Client: The target is a bacterial pyridoxamine 5'-phosphate oxidase family protein, and the site mixes exposed hydrophobic side chains with charged groups and open backbone. How does a binder cover the greasy parts without stranding polar groups away from water?

The target sequence is: MDEELRKEIFNYFKQKNIIYLATSKEDKPAVRPVTLIYFEDEFFFATGGKDAKLDQIKANNNIEFCYSISHEKNSGYIRGFGIAAIIDDIATKQKIMDNIDFIKMFWTKADDPEYALLKIELKEIEYMKIGEMLAKRLEL

The starting binder, a minibinder of 85 residues, is: QKFDFDNPEEFAKFLKRLAKAIKKYGKDSEDGSEEDEEIAEELLDLAEEFDKDDDPDPNFYMDLVFNILADLDPETMKKVAKELN

Folding the sequences together gives this model.
Amino acid sequence: MDEELRKEIFNYFKQKNIIYLATSKEDKPAVRPVTLIYFEDEFFFATGGKDAKLDQIKANNNIEFCYSISHEKNSGYIRGFGIAAIIDDIATKQKIMDNIDFIKMFWTKADDPEYALLKIELKEIEYMKIGEMLAKRLEL
Amino acid sequence: QKFDFDNPEEFAKFLKRLAKAIKKYGKDSEDGSEEDEEIAEELLDLAEEFDKDDDPDPNFYMDLVFNILADLDPETMKKVAKELN
Repeated sequence: MDEELRKEIFNYFKQKNIIYLATSKEDKPAVRPVTLIYFEDEFFFATGGKDAKLDQIKANNNIEFCYSISHEKNSGYIRGFGIAAIIDDIATKQKIMDNIDFIKMFWTKADDPEYALLKIELKEIEYMKIGEMLAKRLEL
Repeated sequence: QKFDFDNPEEFAKFLKRLAKAIKKYGKDSEDGSEEDEEIAEELLDLAEEFDKDDDPDPNFYMDLVFNILADLDPETMKKVAKELN
């Protein structure tokens, strides 16, 4: 594993983290923006307790996301591939709520049924560095 | 503080409160005040669209809120989260 490449990629995840998350159910793809939470070297996102993406992930836990990056006139991207799992553990949900400011904007109690937390187990990354023409693959 | 995604009347009120807080604390930011002002205006426009929607899907609008907030200045975010919580 190229540690310098991994460090370069993961530095993006420490910044603003809107990603475009792809899910699927019954051969129907769906995509939408979510806020990626990078916390203690793990990846999460939160959504409403009745959100359609919960049913999609229960049916098929395979996910991909795309994270756009740019500088001046040049662009690149990070594609992440892995699985998502719904987190039922209240202690984990509380820890995220205590440490992630935007969670507290939407929910006040970790056991609120409208507060759903998901963990992404990221297995592979495809990285198109800004201004380059060839993507690189990294297994995690 | 409690957000109920199934209550349409509370969702529009939440968007307006959020926009007001962003404008309040965005003025204190050295680098982000213009972008924060634009974000607040987008939230107000979204609240107006939500009020005109005869059958709003709260989950669709919540996804739009997450997208709009993606560019909010981190210092403004901290202050807003403290006020709303």

Consultant: It starts with its third and fourth helices and its N-terminal region against the target's Phe102, Met105 and Phe106, and reaches across to the target's Ile18 and Lys53. Every structure and outcome here is a model's prediction, untested by experiment. Each change is to the binder, and each variant is compared with the parent sequence, the best design so far.

Client: How does Asp63Lys/Asn67Gln alter recognition of the target?

Consultant: Predicted recognition worsens, and no reliable pose emerges. In helix 3, Asp63 forms a salt bridge with target Lys53, despite lying near Asp51, and Asn67 rests on target Ile18. Lysine would replace that attraction with repulsion, although the longer glutamine may contribute too.

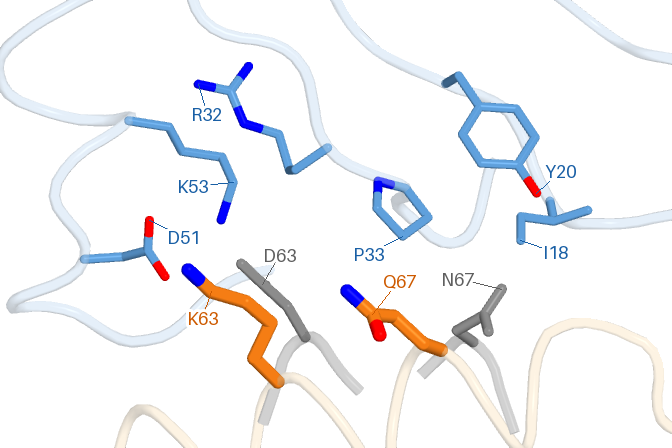
Asp63Lys/Asn67Gln near target Ile18, Asp51 and Lys53, with old side chains gray, new ones orange and target residues blue. Each close-up shows one of several predicted models, with close polar atoms joined by dashes; the text goes by what most predictions agree on, which may be fewer bonds.

Client: Where does Phe5Leu/Met77Ala stand relative to the parent sequence?

Consultant: Ahead in the predictions, so both changes are kept. Loop residue 5 leaves target Phe106 and grazes Glu114, while residue 77 in helix 4 trades target Phe102 and Met105 for Asp101. Binder Asn67 gains hydrogen bonds to target Thr35, though binder Ala81 and Asn85 lose contacts. Smaller side chains may let helix 3 settle closer.

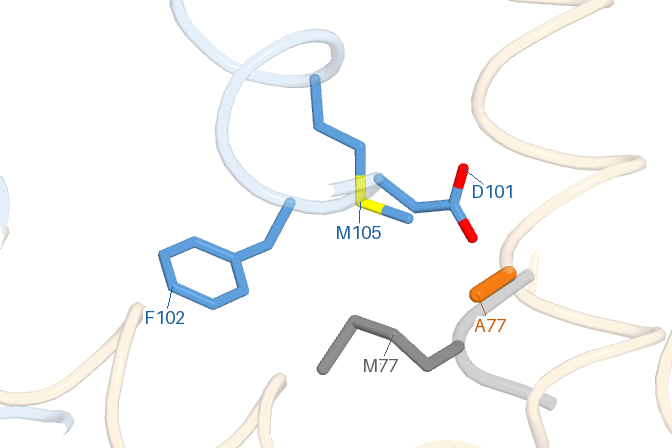
Met77Ala beside target Asp101, Phe102 and Met105.

Client: Which way does Leu72Met shift affinity?

Consultant: Neither way, as modelled, and leucine stays. Methionine in this loop rests on target Met105, which leucine only brushes, but the extra contact brings no evident benefit.

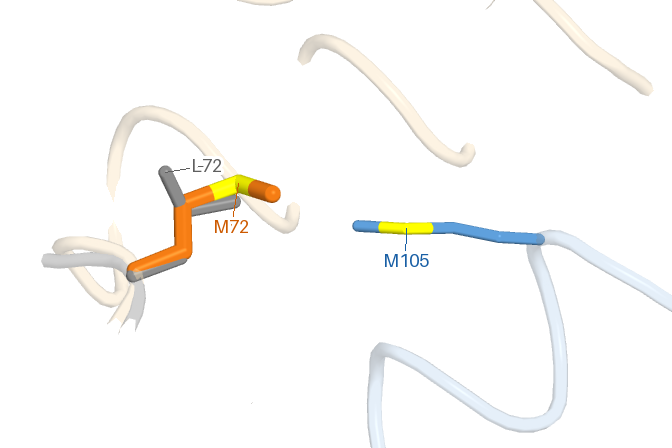
Leu72Met beside target Met105.

Client: What does Leu84Phe do to recognition?

Consultant: It is predicted to improve, and phenylalanine is carried forward. Leucine in helix 4 sits against target Met105, whereas the ring only skims Met105 and Thr108, so the contacts do not explain the gain.

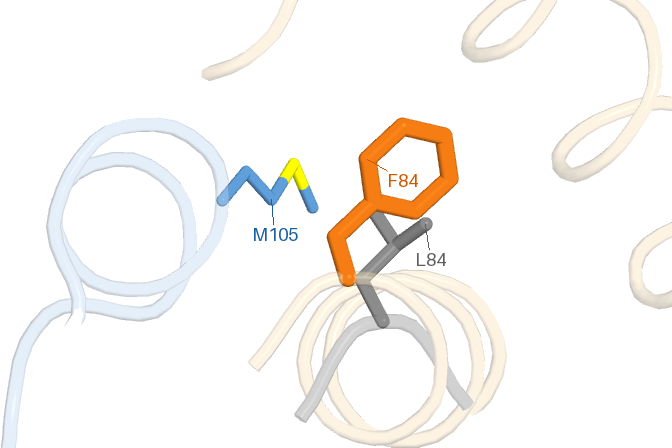
Leu84Phe beside target Met105.

Client: How does Phe14Leu/Asp63Lys compare with the parent sequence?

Consultant: It is computed to fall far behind, with no dependable pose. It removes both the helix 1 ring that meets target Phe106 and the salt bridge to target Lys53. Both variants with Lys63 fare poorly, which casts suspicion on the charge reversal without isolating it.

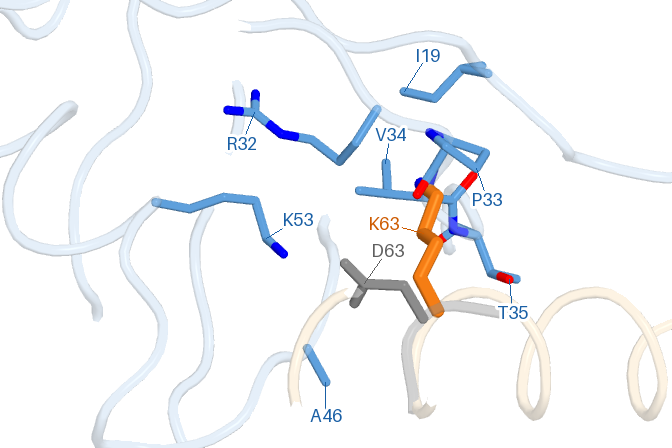
Asp63Lys, with the variant laid onto the earlier design's pose, near target Arg32, Thr35 and Lys53.

Client: Where does Leu72Met/Ala77Arg send affinity?

Consultant: Sharply downward, in the model. Arg77 forms a salt bridge with target Asp101 and reaches Phe102, but Met72 has no lasting contact, and binder Leu18, Ala81 and Asn85 lose contacts with target Met105 or Lys104. Since Leu72Met alone is neutral in an earlier parent, the likelier cause is arginine's bulk displacing its neighbours.

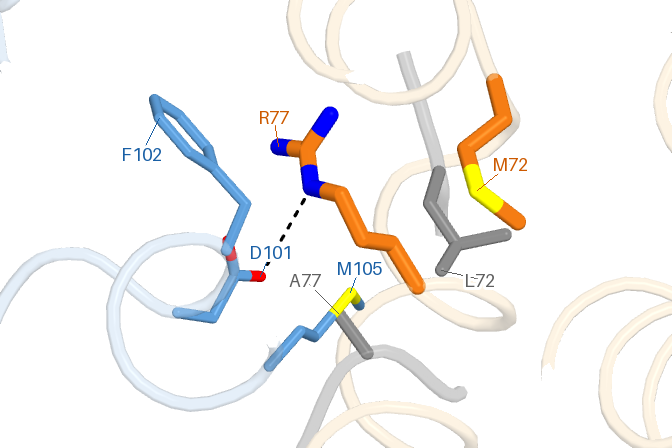
Ala77Arg and Leu72Met near target Asp101, Phe102 and Met105.

Client: How does Phe66Ser/Leu72Tyr affect recognition?

Consultant: Predicted recognition is much worse, and the pose becomes uncertain. Phe66 in helix 3 nestles among target Ala46, Phe102, Phe106 and Trp107, while Leu72 just brushes Met105. Serine may leave that pocket empty, but the tyrosine could also be responsible.

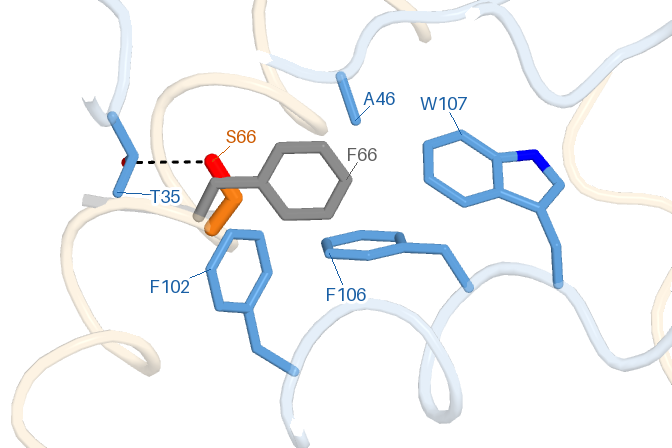
Phe66Ser among target Thr35, Ala46, Phe102, Phe106 and Trp107.

Client: Where does Ala77Gly stand?

Consultant: About level in the predictions, so alanine remains. Its contact with target Asp101 gives way to faint ones with Asp101 and Met105, suggesting that the methyl group adds little.

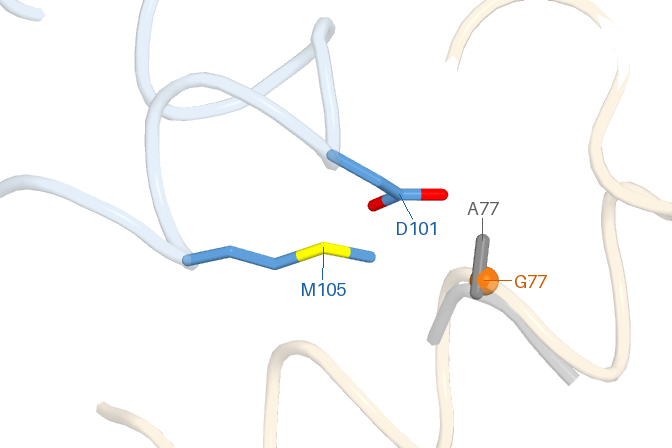
Ala77Gly beside target Asp101 and Met105.

Client: In which direction does Phe84Gln/Asn85Thr move affinity?

Consultant: Downward, by prediction. Gln84 lies against target Met105, which the ring only skims, but Thr85 loses the terminal asparagine's hydrogen bond to the backbone of target Lys104 and its contact with Thr108. Losing either that anchor or the ring could account for it.

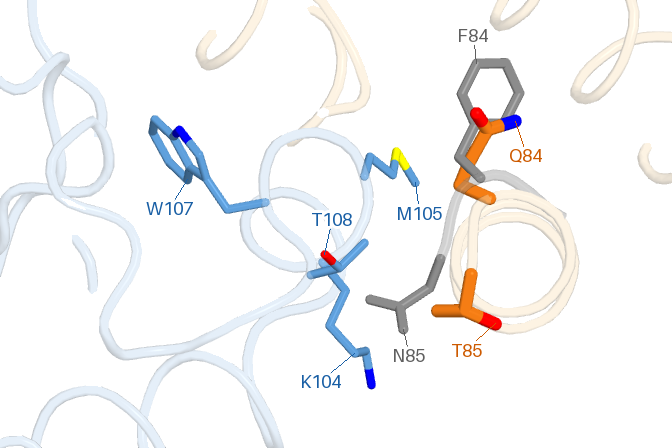
Phe84Gln/Asn85Thr near target Lys104, Met105 and Thr108.

Client: How does Asp6Tyr/Phe66Gln alter recognition?

Consultant: Modelled recognition improves greatly, and both changes join the parent sequence. Asp6 has no stable partner, whereas Tyr6 hydrogen-bonds to the backbone of target Gly49 and Lys50 and lies against Lys50 and Glu114. Gln66 gives up target Trp107 but keeps Phe102, Phe106 and the backbone bond to Thr35, and adds a hydrogen bond to the Ala46 backbone. The pocket evidently accepts a polar group that finds a partner, though the credit cannot be divided between the changes.

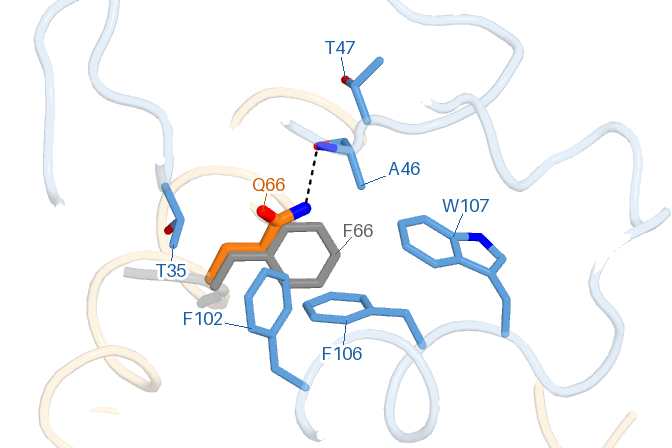
Phe66Gln among target Thr35, Ala46, Phe102, Phe106 and Trp107.

Client: How does Phe14Asn/Ala70Glu rank against the parent sequence?

Consultant: Far behind in the predictions, and in a different pose. Phe14 covers target Met105 and Phe106, and Ala70 in helix 3 lightly meets target Lys16, Ile18 and Thr35. Neither replacement holds a contact, perhaps because polar groups suit these largely nonpolar surroundings poorly.

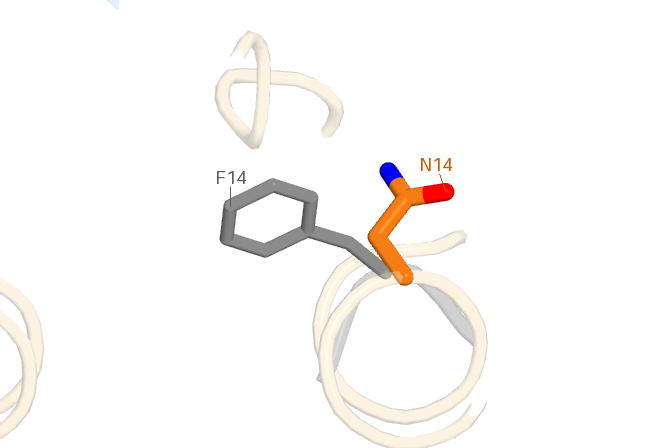
Phe14Asn, with the old binder laid onto the new pose and no target residue close enough to be drawn.

Client: Which way does Ala77Lys/Val80Gln shift affinity?

Consultant: Steeply down, as computed, with no trustworthy pose. Ala77 sits lightly by target Asp101 and Met105, and Val80 presses on Met105. Longer, polar side chains probably fit badly along this face of helix 4.

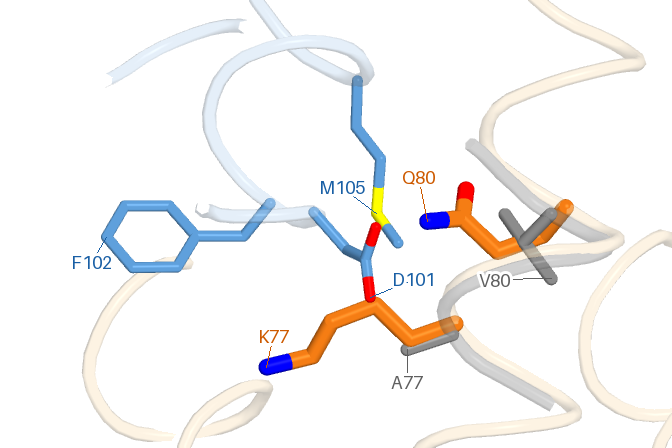
Ala77Lys/Val80Gln, with the variant laid onto the earlier design's pose, near target Asp101, Phe102 and Met105.

Client: What does Asn59Gly do to recognition?

Consultant: Predicted recognition is essentially unchanged, and asparagine stays. Glycine in helix 3 drops the hydrogen bond to the backbone of target Lys50 and most contact with Asp51. Binder Met62 gains contact with target Trp107, which may compensate.

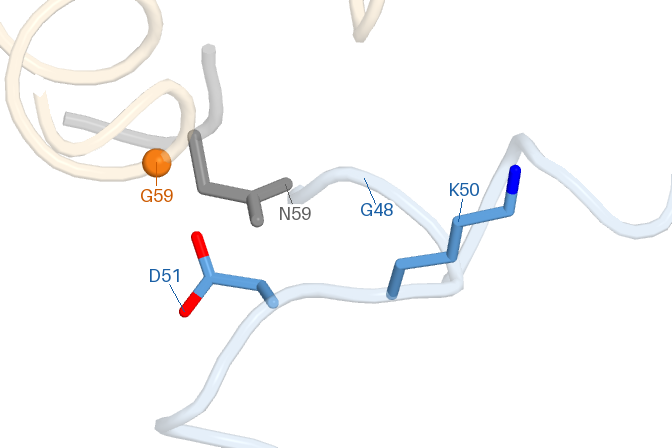
Asn59Gly near target Gly48, Lys50 and Asp51.

Client: Where does Val65Thr/Ala70Ile stand?

Consultant: Ahead, according to the model, and both are carried forward. Thr65 in helix 3 keeps valine's contact with target Phe106. Ile70 fits against target Lys16, Asn17, Ile18 and Thr35, where alanine scarcely reaches, and its backbone hydrogen-bonds to Lys16. Filling that space is a plausible explanation, though neither change is isolated.

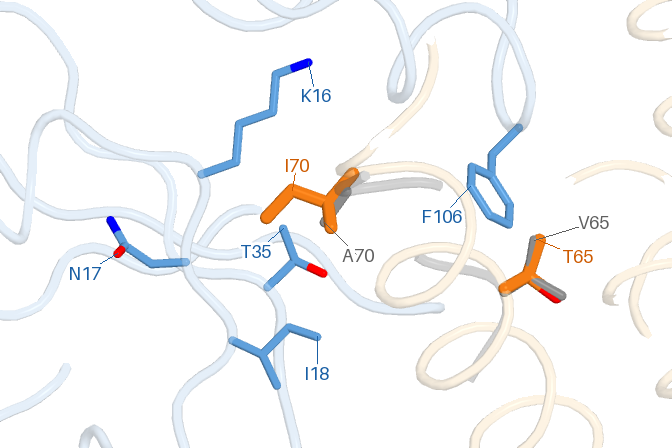
Ala70Ile and Val65Thr with target Lys16, Asn17, Ile18, Thr35 and Phe106.

Client: Where does Leu72Tyr/Lys78Arg send affinity?

Consultant: Far lower, by prediction. Tyr72 keeps the backbone bond to target Lys16 and adds contact with Met105, while residue 78 in helix 4 still only grazes target Asp101. Binder Leu69, Ile70 and Ala81 all lose contacts, so the ring may be wedging the surfaces apart.

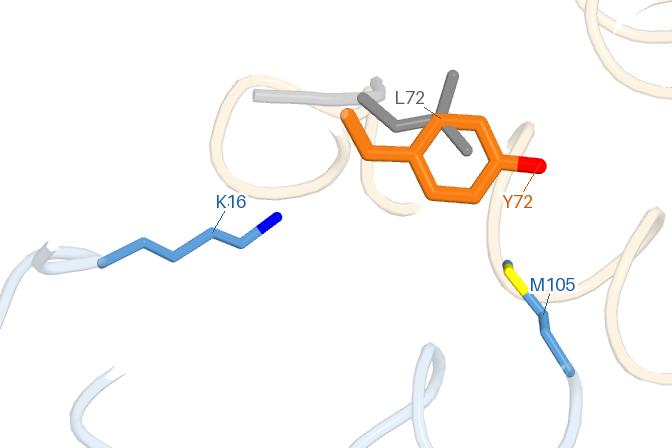
Leu72Tyr near target Lys16 and Met105.

Client: How does Asp4Glu/Ala81Val affect recognition?

Consultant: It is predicted to worsen greatly. Glu4 leaves the like charge of target Glu114, which should be harmless. Val81 keeps target Lys104 and Met105 but loses Asp101. A branched residue may fit helix 4 poorly here, but the contacts hardly explain so large a drop.

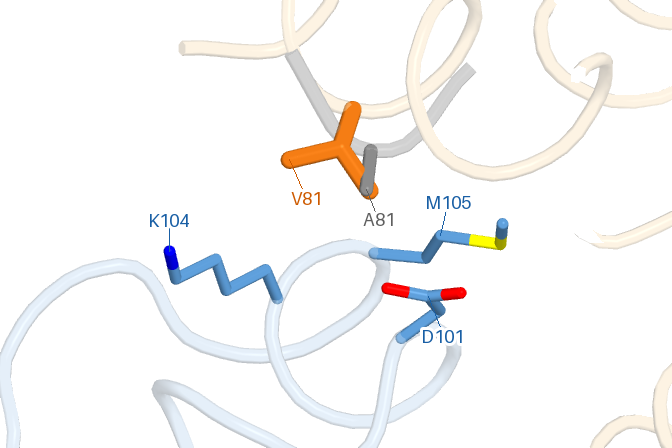
Ala81Val beside target Asp101, Lys104 and Met105.

Client: How does Leu18Gln/Ile70Glu compare with the parent sequence?

Consultant: It is modelled as far behind. Binder residue 18, in helix 1, swaps nonpolar contact with target Met105 for a hydrogen bond to its backbone. Glu70 bonds to the backbone of target Asn17 but loses Ile18, and binder Leu5, Leu69 and Ala81 also lose contacts. The new bonds apparently cannot repay the lost hydrophobic contact.

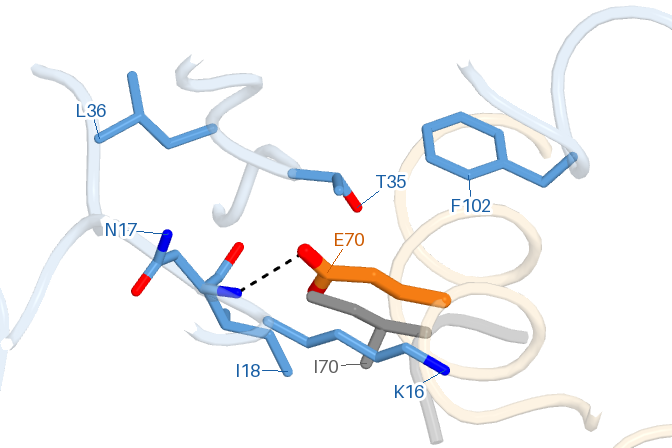
Ile70Glu among target Lys16, Asn17, Ile18 and Thr35.

Client: In which direction does Asn59Gly/Ile70Val move affinity?

Consultant: Neither, in the predictions, so the parent sequence stands. Gly59 again loses the bond to target Lys50. Val70 keeps target Asn17 and Thr35 while releasing Lys16 and Ile18, so a smaller branched hydrophobe seems sufficient.

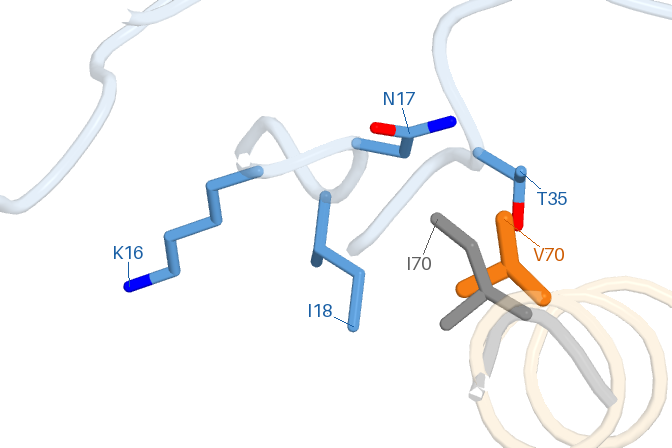
Ile70Val among target Lys16, Asn17, Ile18 and Thr35.

Client: How does Phe14Tyr alter recognition?

Consultant: Predicted recognition worsens. Tyrosine keeps target Phe106 but exchanges packing against Met105 for a hydrogen bond to its backbone, and binder Ile70 and Ala81 lose contacts. Making room for the hydroxyl probably disturbs the fit.

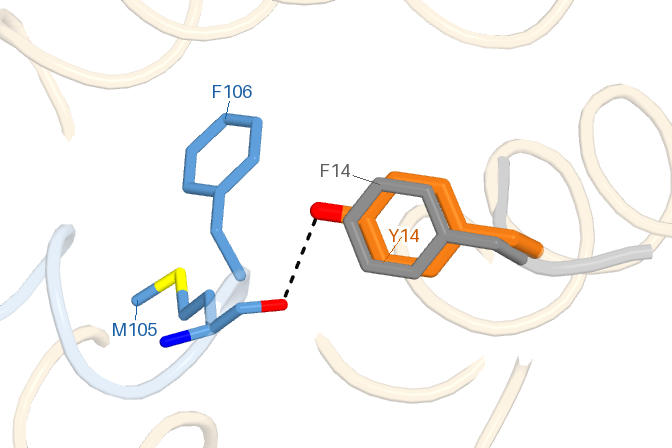
Phe14Tyr beside target Met105 and Phe106.

Client: Which design comes out best overall?

Consultant: The one carrying Phe5Leu/Asp6Tyr/Val65Thr/Phe66Gln/Ala70Ile/Met77Ala/Leu84Phe. It is predicted to bind far better than the starting design, with a confidently modelled interface.

Its sequence is: QKFDLYNPEEFAKFLKRLAKAIKKYGKDSEDGSEEDEEIAEELLDLAEEFDKDDDPDPNFYMDLTQNILIDLDPETAKKVAKEFN

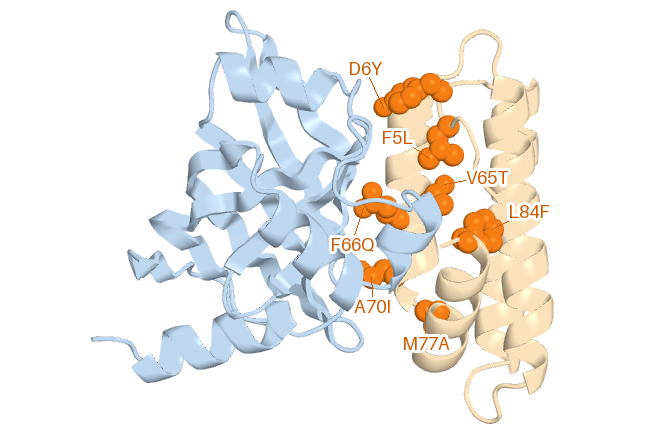
The whole final complex, with the target pale blue, the binder pale orange and side chains that differ from the start as orange spheres.

Client: What does this target want from a binder?

Consultant: The predictions favor largely nonpolar cover for target Phe102, Met105 and Phe106, from binder Phe14, Leu18, Leu69, Val80 and Phe84. They favor small residues at binder positions 77 and 81, and isoleucine or valine at 70, beside target Thr35. Polar groups belong where partners await: binder Tyr6 at the backbone of target Gly49 and Lys50, Gln66 at that of Ala46, Asn67 at Thr35, and Asp63 at Lys53. Binder Asn59 appears dispensable.

They disfavor a hydroxyl on the ring at 14 and, with less certainty because these come in pairs, lysine at 63, long basic residues at 77, tyrosine at 72, glutamate at 70, and polar replacements at 18 or 80. Around target Met105, a new hydrogen bond or salt bridge does not appear to be worth disturbing the neighbouring fit.